Student: The target is the host attachment protein from Rhodospirillales, possibly just one domain of it: MRTSETWICLADGDRAQFYHCESPGYAVEPVMGFGLPQGARTFAGRLAAQLDRAARDSLFNTLVLVGPHAVLMAVEEEMAPGTRARVVGEVERDLCGRSPRELEAHLGMVLRH

The starting design is a 63-residue minibinder: SRERNRKIFELFSDVYLDLYKDGEITKEEIEKLMEKLISAVASSPSMYKRFKYVFKNKLEELE

Folding the sequences together gives this model.
Amino acid sequence: MRTSETWICLADGDRAQFYHCESPGYAVEPVMGFGLPQGARTFAGRLAAQLDRAARDSLFNTLVLVGPHAVLMAVEEEMAPGTRARVVGEVERDLCGRSPRELEAHLGMVLRH
Amino acid sequence: SRERNRKIFELFSDVYLDLYKDGEITKEEIEKLMEKLISAVASSPSMYKRFKYVFKNKLEELE
Repeated sequence: MRTSETWICLADGDRAQFYHCESPGYAVEPVMGFGLPQGARTFAGRLAAQLDRAARDSLFNTLVLVGPHAVLMAVEEEMAPGTRARVVGEVERDLCGRSPRELEAHLGMVLRH
Repeated sequence: SRERNRKIFELFSDVYLDLYKDGEITKEEIEKLMEKLISAVASSPSMYKRFKYVFKNKLEELE
């Protein structure tokens, strides 16, 4: 059985933080992040494009998006259909800056899919 | 894997370079971001040097 790679994208409208979780095991580990200085629309487009590229490169099988409702909707609007289809969880909480263990606690049920 | 880490490096370095090109981050900021990225994805000292070389060349192409 091949391992499955879930990416967790925490987005607050100004920055994105990426973590991954590889099944089996489900330990959350950091990947990278970036910040953008302006507006949700510009941020959403850049983030969506980055997620589209990561999907095309097979860096994740499934995706969990975490952030304010308006930010998540804007990012999902900009995603390619294939990328959007990989979203298995949408958590409307601002968890940027939380530790990997805190993320595991908040996201446990979503990550176990 | 080595190939996966290279893809992650390319994905994030391209975003950071675009932000720098667009004037959204300073040279000091992109250097800090790239050091963090390279440290996260380089599995060996030789890979670390290789990723730094790639970054340096890409940065020079913008200047």

Where do they meet?

Tutor: The site spans target strands carrying W7, F18 and P30 to G35, a helix carrying R46, Q50 and R53, and loop residues L36, P37 and L59. The binder mainly presents its first helix, with a following loop and second helix alongside. All structures and changes in binding here are computed predictions, not measurements.

Student: Explain what L to F at position 37 does to binding.

Tutor: It is predicted to impair binding. This leucine, in the binder's second helix, rests against target M32. With phenylalanine, no reliable complex emerges, perhaps because the ring is too bulky. The starting design remains the parent sequence, the best so far and the basis for the next candidate.

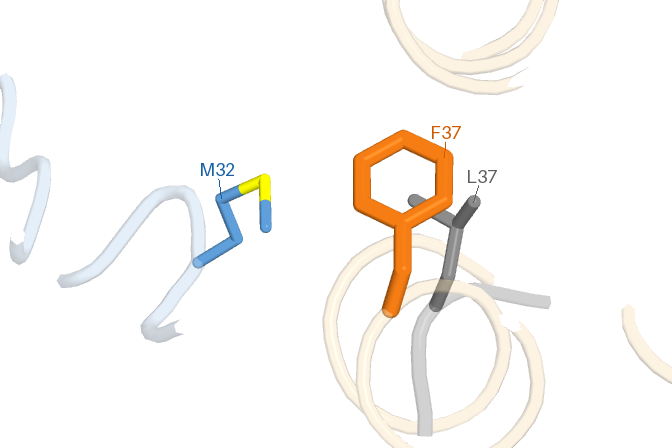
L to F at position 37 beside target M32, with the old side chain gray, the new one orange and target residues blue. Dashes in these pictures mark polar contacts in a single prediction; the text follows the consensus of the predictions, so the two can differ.

Student: So if I introduce F to Y at position 12, does binding go down?

Tutor: Yes, it is predicted to drop. The binder's first-helix F12 nestles among target F18, V31, M32 and F34. Tyrosine leaves the pose uncertain, and its hydroxyl may be unwelcome in such oily surroundings.

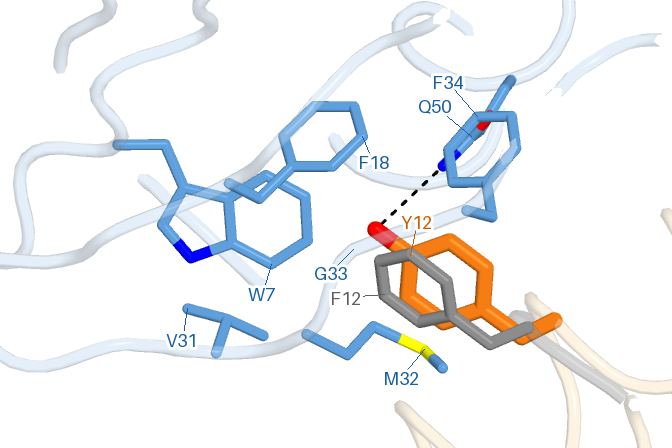
F to Y at position 12, with target F18, V31, M32 and F34.

Student: How would you describe the impact of K to H at position 7?

Tutor: Negative, by prediction. The binder's K7, early in the first helix, lies against target L59. Histidine lacks lysine's long, flexible reach, but with no dependable pose that explanation is a guess.

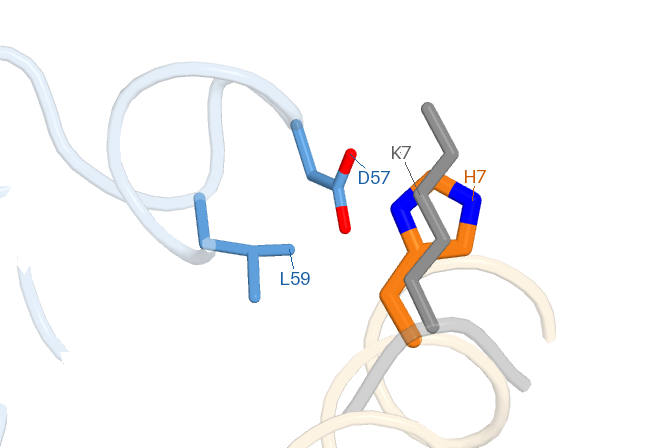
K to H at position 7, near target D57 and L59.

Student: Would R to F at position 4 disrupt binding?

Tutor: Yes, predicted binding is badly disrupted. Near the start of the binder's first helix, R4 forms a salt bridge with target E5 and a hydrogen bond to the backbone of target L59. Phenylalanine can make neither, and the candidate has no trustworthy pose. The parent sequence is still the starting design.

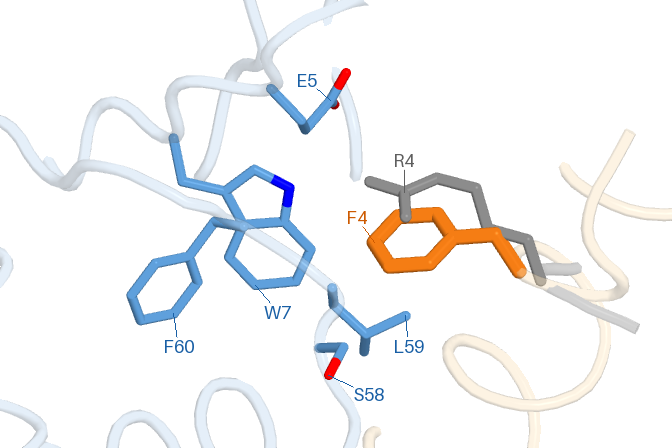
R to F at position 4, laid onto the earlier design's pose, near target E5 and L59.

Student: Explain what V to F at position 15 does.

Tutor: It enhances predicted binding. In the middle of the binder's first helix, valine meets target F34 and Q50. Phenylalanine keeps those and reaches target R46, probably filling space that valine leaves open. Although binder E24 loses its contact with target P37, this candidate becomes the parent sequence.

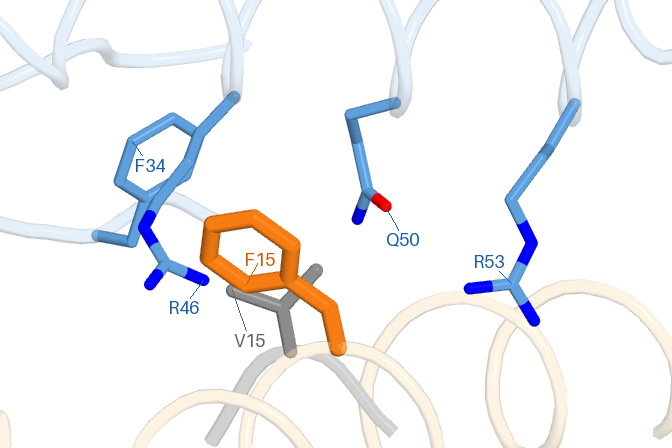
V to F at position 15, with target F34, R46 and Q50.

Student: If I introduce E to Q at position 24, does binding go down?

Tutor: No, it is predicted to hold steady. In the parent sequence, this binder loop glutamate hydrogen-bonds to target Q38 and pairs with the charge of target R46. Glutamine gives up both and settles against target P37, apparently an even trade, so the edit is not kept.

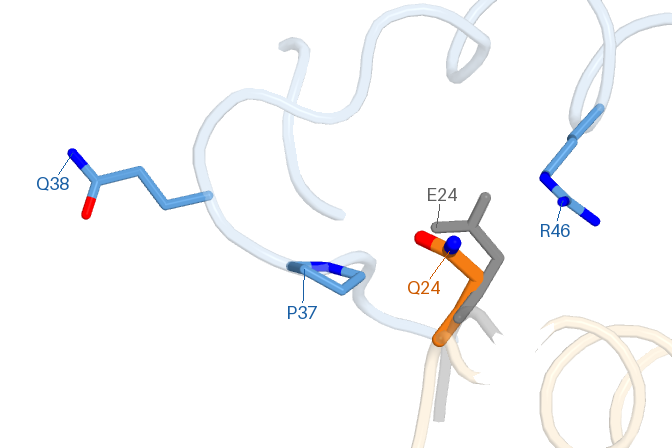
E to Q at position 24, with target P37, Q38 and R46.

Student: How would you describe the impact of F to Y at position 15?

Tutor: Most likely negative, going by the prediction. Tyrosine retains the ring's contacts with target F34, R46 and Q50, and binder L11 gains a backbone hydrogen bond to Q50. But L11 loses target A54, and binder L19 loses target L36. Accommodating the hydroxyl may shift the helix, and phenylalanine stays.

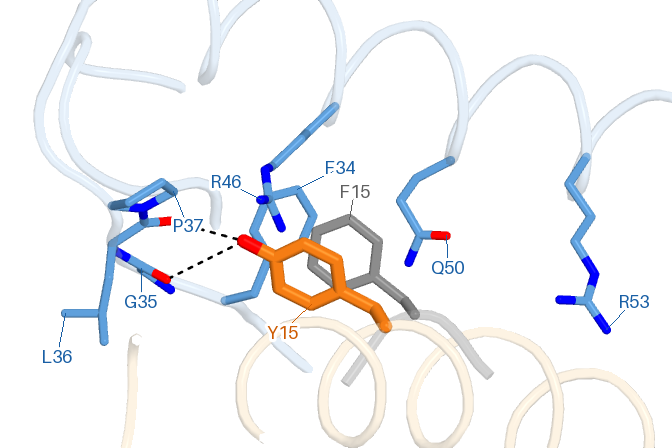
F to Y at position 15, with target F34, L36, R46 and Q50.

Student: Would E to N at position 10 disrupt binding?

Tutor: No, it is predicted to enhance binding. The glutamate, in the binder's first helix, only grazes target R53, and asparagine has no lasting partner on the target. Binder L11 next door gains a backbone hydrogen bond to target Q50, but that also appeared in the previous candidate, so the contacts don't really explain the gain. The edit joins the parent sequence.

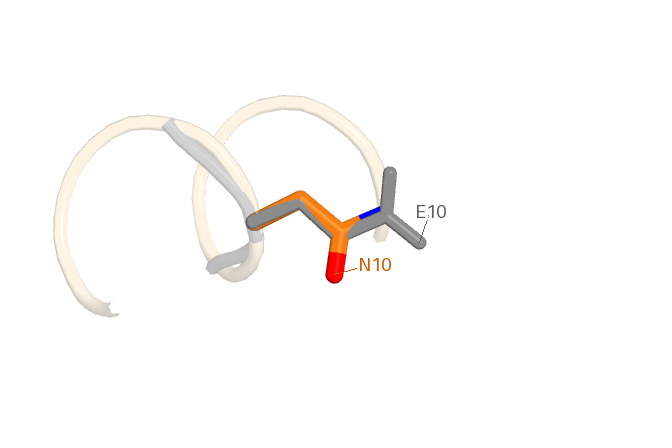
E to N at position 10, with no target residue close enough to draw.

Student: Explain what E to L at position 24 does.

Tutor: It improves predicted binding. The binder loop trades its salt bridge with target R46 for leucine lying against both P37 and R46 of the target. An exposed charge pair often contributes little, and covering nonpolar surface on proline and arginine may be worth more. This edit is carried forward.

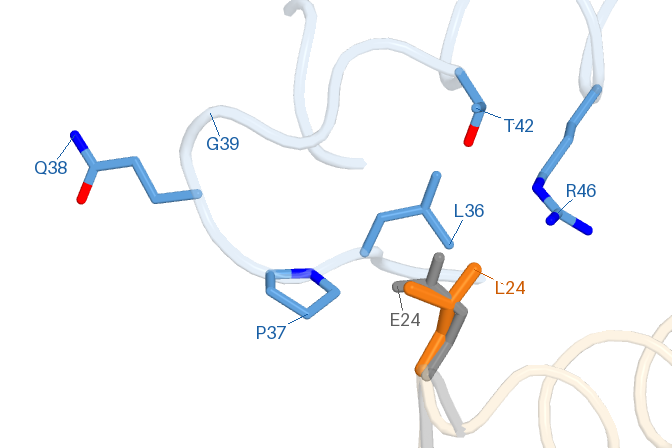
E to L at position 24, with target P37 and R46.

Student: So if I introduce K to E at position 36, does binding go down?

Tutor: No, it holds steady in the prediction. The lysine, in the binder's second helix, leans on target M32, while glutamate just brushes it. Neither that contact nor the charge seems decisive, and the parent sequence keeps lysine.

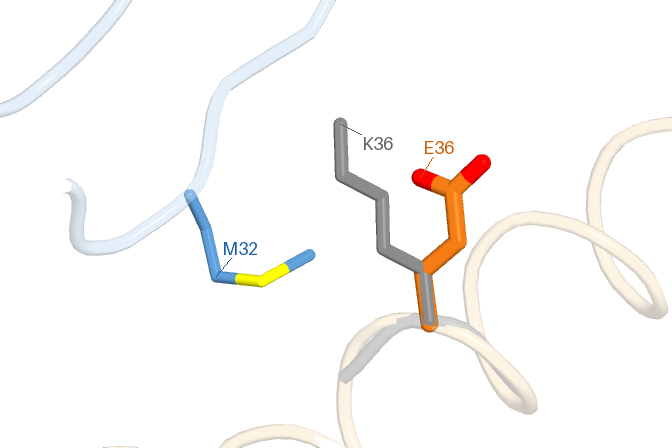
K to E at position 36, beside target M32.

Student: How would you describe the impact of A to R at position 40?

Tutor: Positive, as modelled. Alanine, further along the binder's second helix, makes no stable contact. Arginine stretches across to target P30 and hydrogen-bonds to the backbone of target V31. Its length and hydrogen-bond donors seem to suit this strand, and it enters the parent sequence.

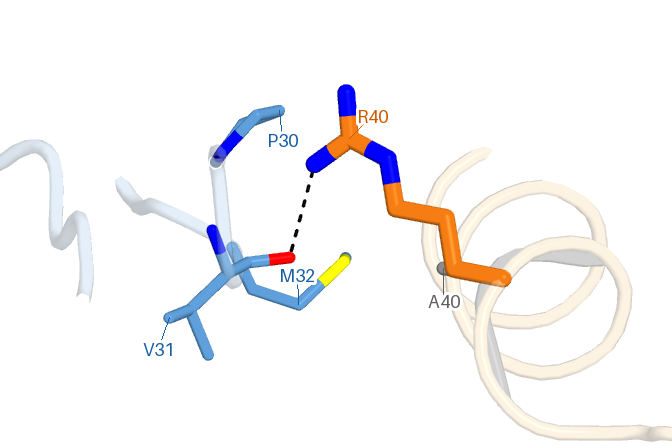
A to R at position 40, with target P30, V31 and M32.

Student: Would D to N at position 22 disrupt binding?

Tutor: Yes, predicted binding suffers. At the end of the binder's first helix, D22 forms a salt bridge with target R46. Neutral asparagine hardly reaches R46, and binder L24 loses hold of it too. Salt bridges appear from binder R4, D14 and D18 to target E5, R53 and R46 respectively, but apparently don't compensate. Aspartate stays.

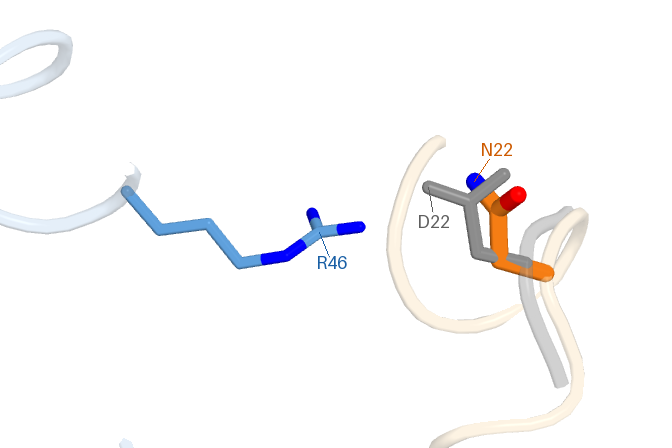
D to N at position 22, beside target R46.

Student: Explain what F to M at position 12 does.

Tutor: It is predicted to impair binding severely. The binder's F12 now fits among target W7, F18, V31 and M32. Methionine keeps only M32, and binder K36 loses its own contact there. Being hydrophobic seems insufficient without the broad ring, so the edit is dropped.

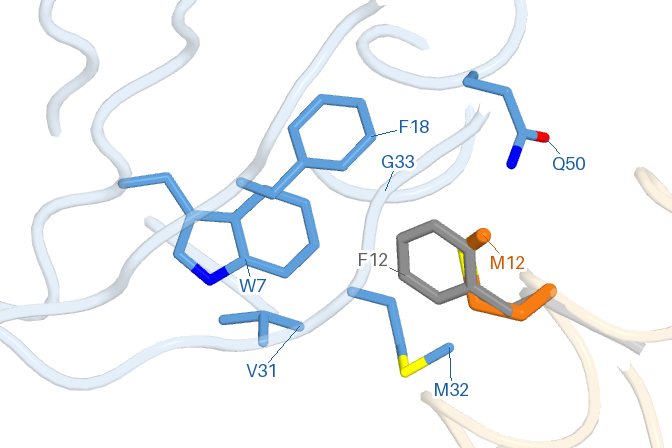
F to M at position 12, with target W7, F18, V31 and M32.

Student: If I introduce F to Y at position 15 again, in the current parent sequence, does binding go down?

Tutor: Yes, the predicted drop is large. Tyrosine keeps target F34 but leaves R46 and Q50 for L36 and a hydrogen bond to the G35 backbone. Binder L19 loses target L36 and R46, and binder L24 loses R46. Binder D14 and R40 pick up target R53 and M32 respectively, but the new contacts seem a poor exchange for the lost packing. Phenylalanine remains.

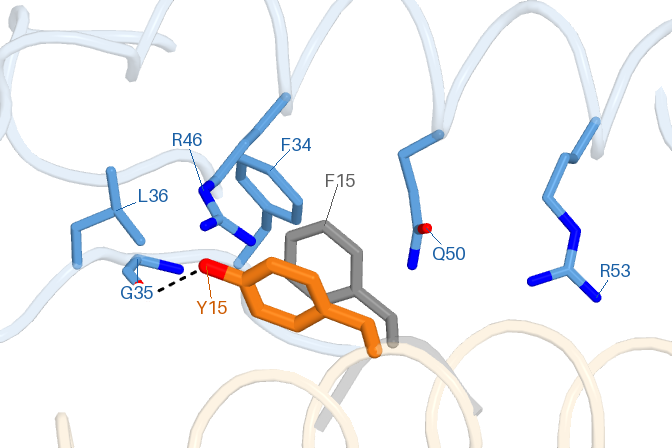
F to Y at position 15, with target F34, G35, L36, R46 and Q50.

Student: How would you describe the impact of D to Y at position 22?

Tutor: Negative, the prediction says. Tyrosine replaces the salt bridge to target R46 with a glancing contact, while binder D14 and D18 pair with target R53 and R46 respectively. Together with the asparagine candidate, this suggests that negative charge matters here, so the parent sequence keeps it.

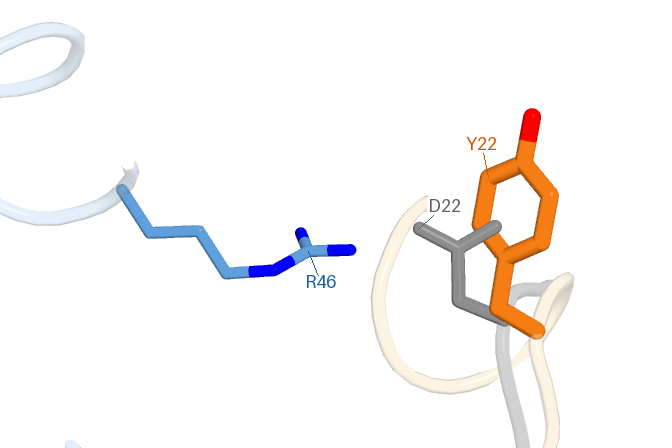
D to Y at position 22, beside target R46.

Student: Would K to E at position 36 disrupt binding now that the binder has R40?

Tutor: No, predicted binding looks undisturbed. This time glutamate rests on target M32 as lysine does, and binder R4 gains a salt bridge with target E5. The position again seems tolerant of either charge, and the edit is not adopted.

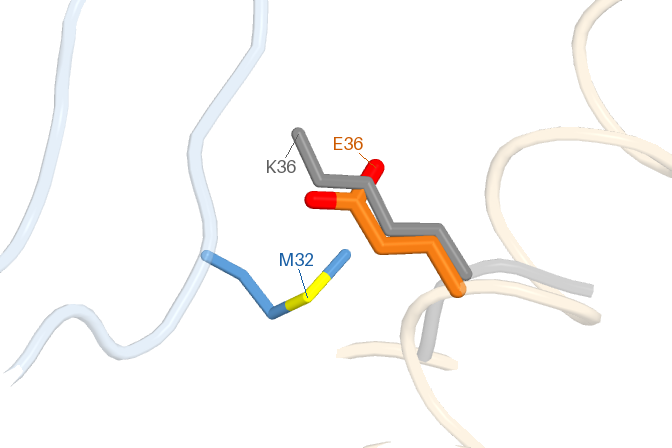
K to E at position 36, next to target M32.

Student: Explain what F to N at position 12 does.

Tutor: It greatly impairs predicted binding. No convincing pose remains once the binder loses the ring that meets target W7, F18, V31 and M32. Small, polar asparagine probably cannot fill that hydrophobic patch, and the parent sequence is unchanged.

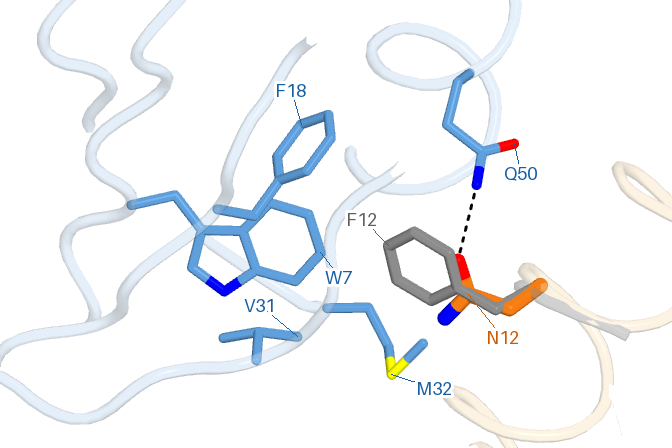
F to N at position 12, with target W7, F18, V31 and M32.

Student: So if I introduce F to M at position 15, does binding go down?

Tutor: No, it is expected to stay about level. Methionine reaches the same target residues, F34, R46 and Q50. Binder D14 gains a salt bridge with target R53, while binder L24 loses target R46. Nonpolar reach seems to matter more here than aromaticity, but with no clear gain, phenylalanine stays.

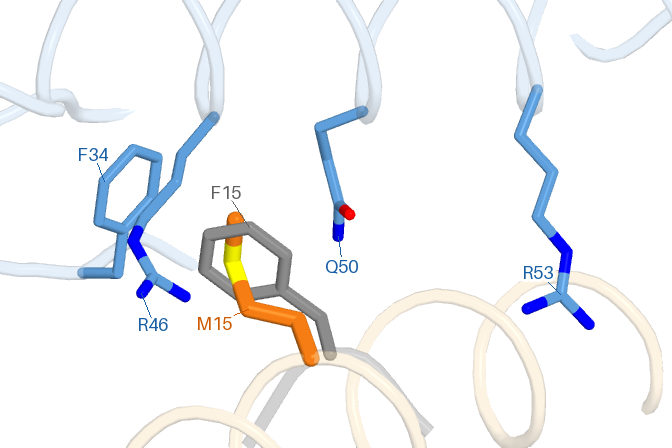
F to M at position 15, with target F34, R46 and Q50.

Student: How would you describe the impact of L to A at position 11?

Tutor: Negative, as computed. This leucine in the binder's first helix touches target W7, Q50, R53 and A54. Alanine keeps R53 and the backbone hydrogen bond to Q50 but loses the other packing, probably leaving a gap. Binder L19 newly meets target F34, apparently not enough to offset that, so leucine stays.

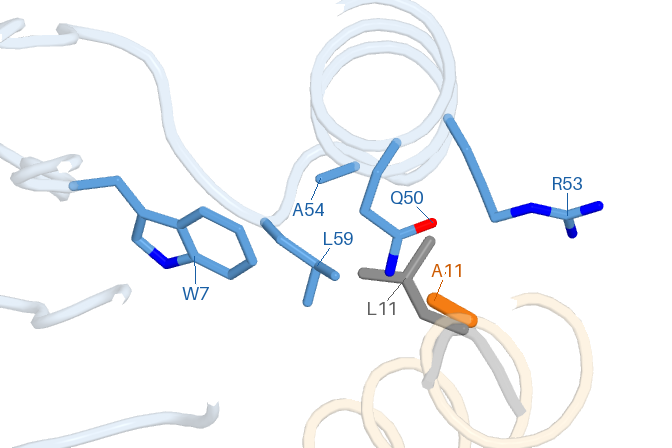
L to A at position 11, with target W7, Q50, R53 and A54.

Student: Which design is best overall?

Tutor: The parent sequence carrying V to F at position 15, E to N at position 10, E to L at position 24 and A to R at position 40. It is predicted to bind far better than the starting design, with a confidently modelled interface: SRERNRKIFNLFSDFYLDLYKDGLITKEEIEKLMEKLISRVASSPSMYKRFKYVFKNKLEELE

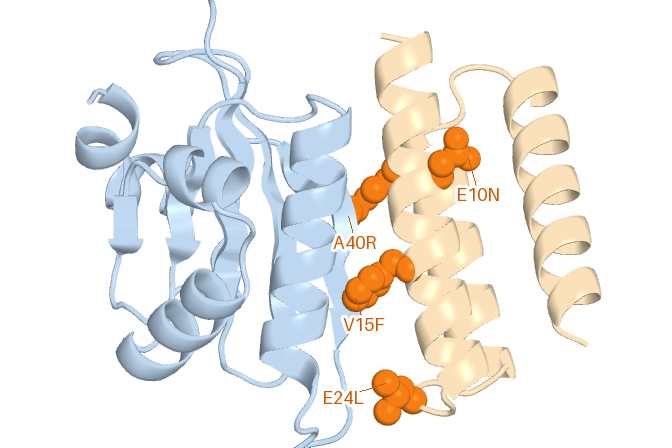
The final complex, with the target pale blue, the binder pale orange and side chains that differ from the start as orange spheres.

Student: What does this target want from a binder?

Tutor: The predictions favor a hydrophobic face on the binder's first helix. That means leucine at position 11 against target W7 and A54, phenylalanine at 12 among target W7, F18, V31 and M32, and phenylalanine or methionine at 15 between target F34, R46 and Q50.

Around that core, they favor aspartate at binder position 22 to pair with target R46, leucine at 24 over target P37, and arginine at 40 to reach the target's V31 backbone. Binder R4, K7 and L37 each do better than the one replacement tried, position 36 accepts either charge, and asparagine is preferred to glutamate at 10 for unclear reasons.

They disfavor a hydroxyl on the ring at binder position 12 or 15, smaller side chains at 11 or 12, removing the charge at 22, and the ring-bearing replacements tried at 4, 7 and 37.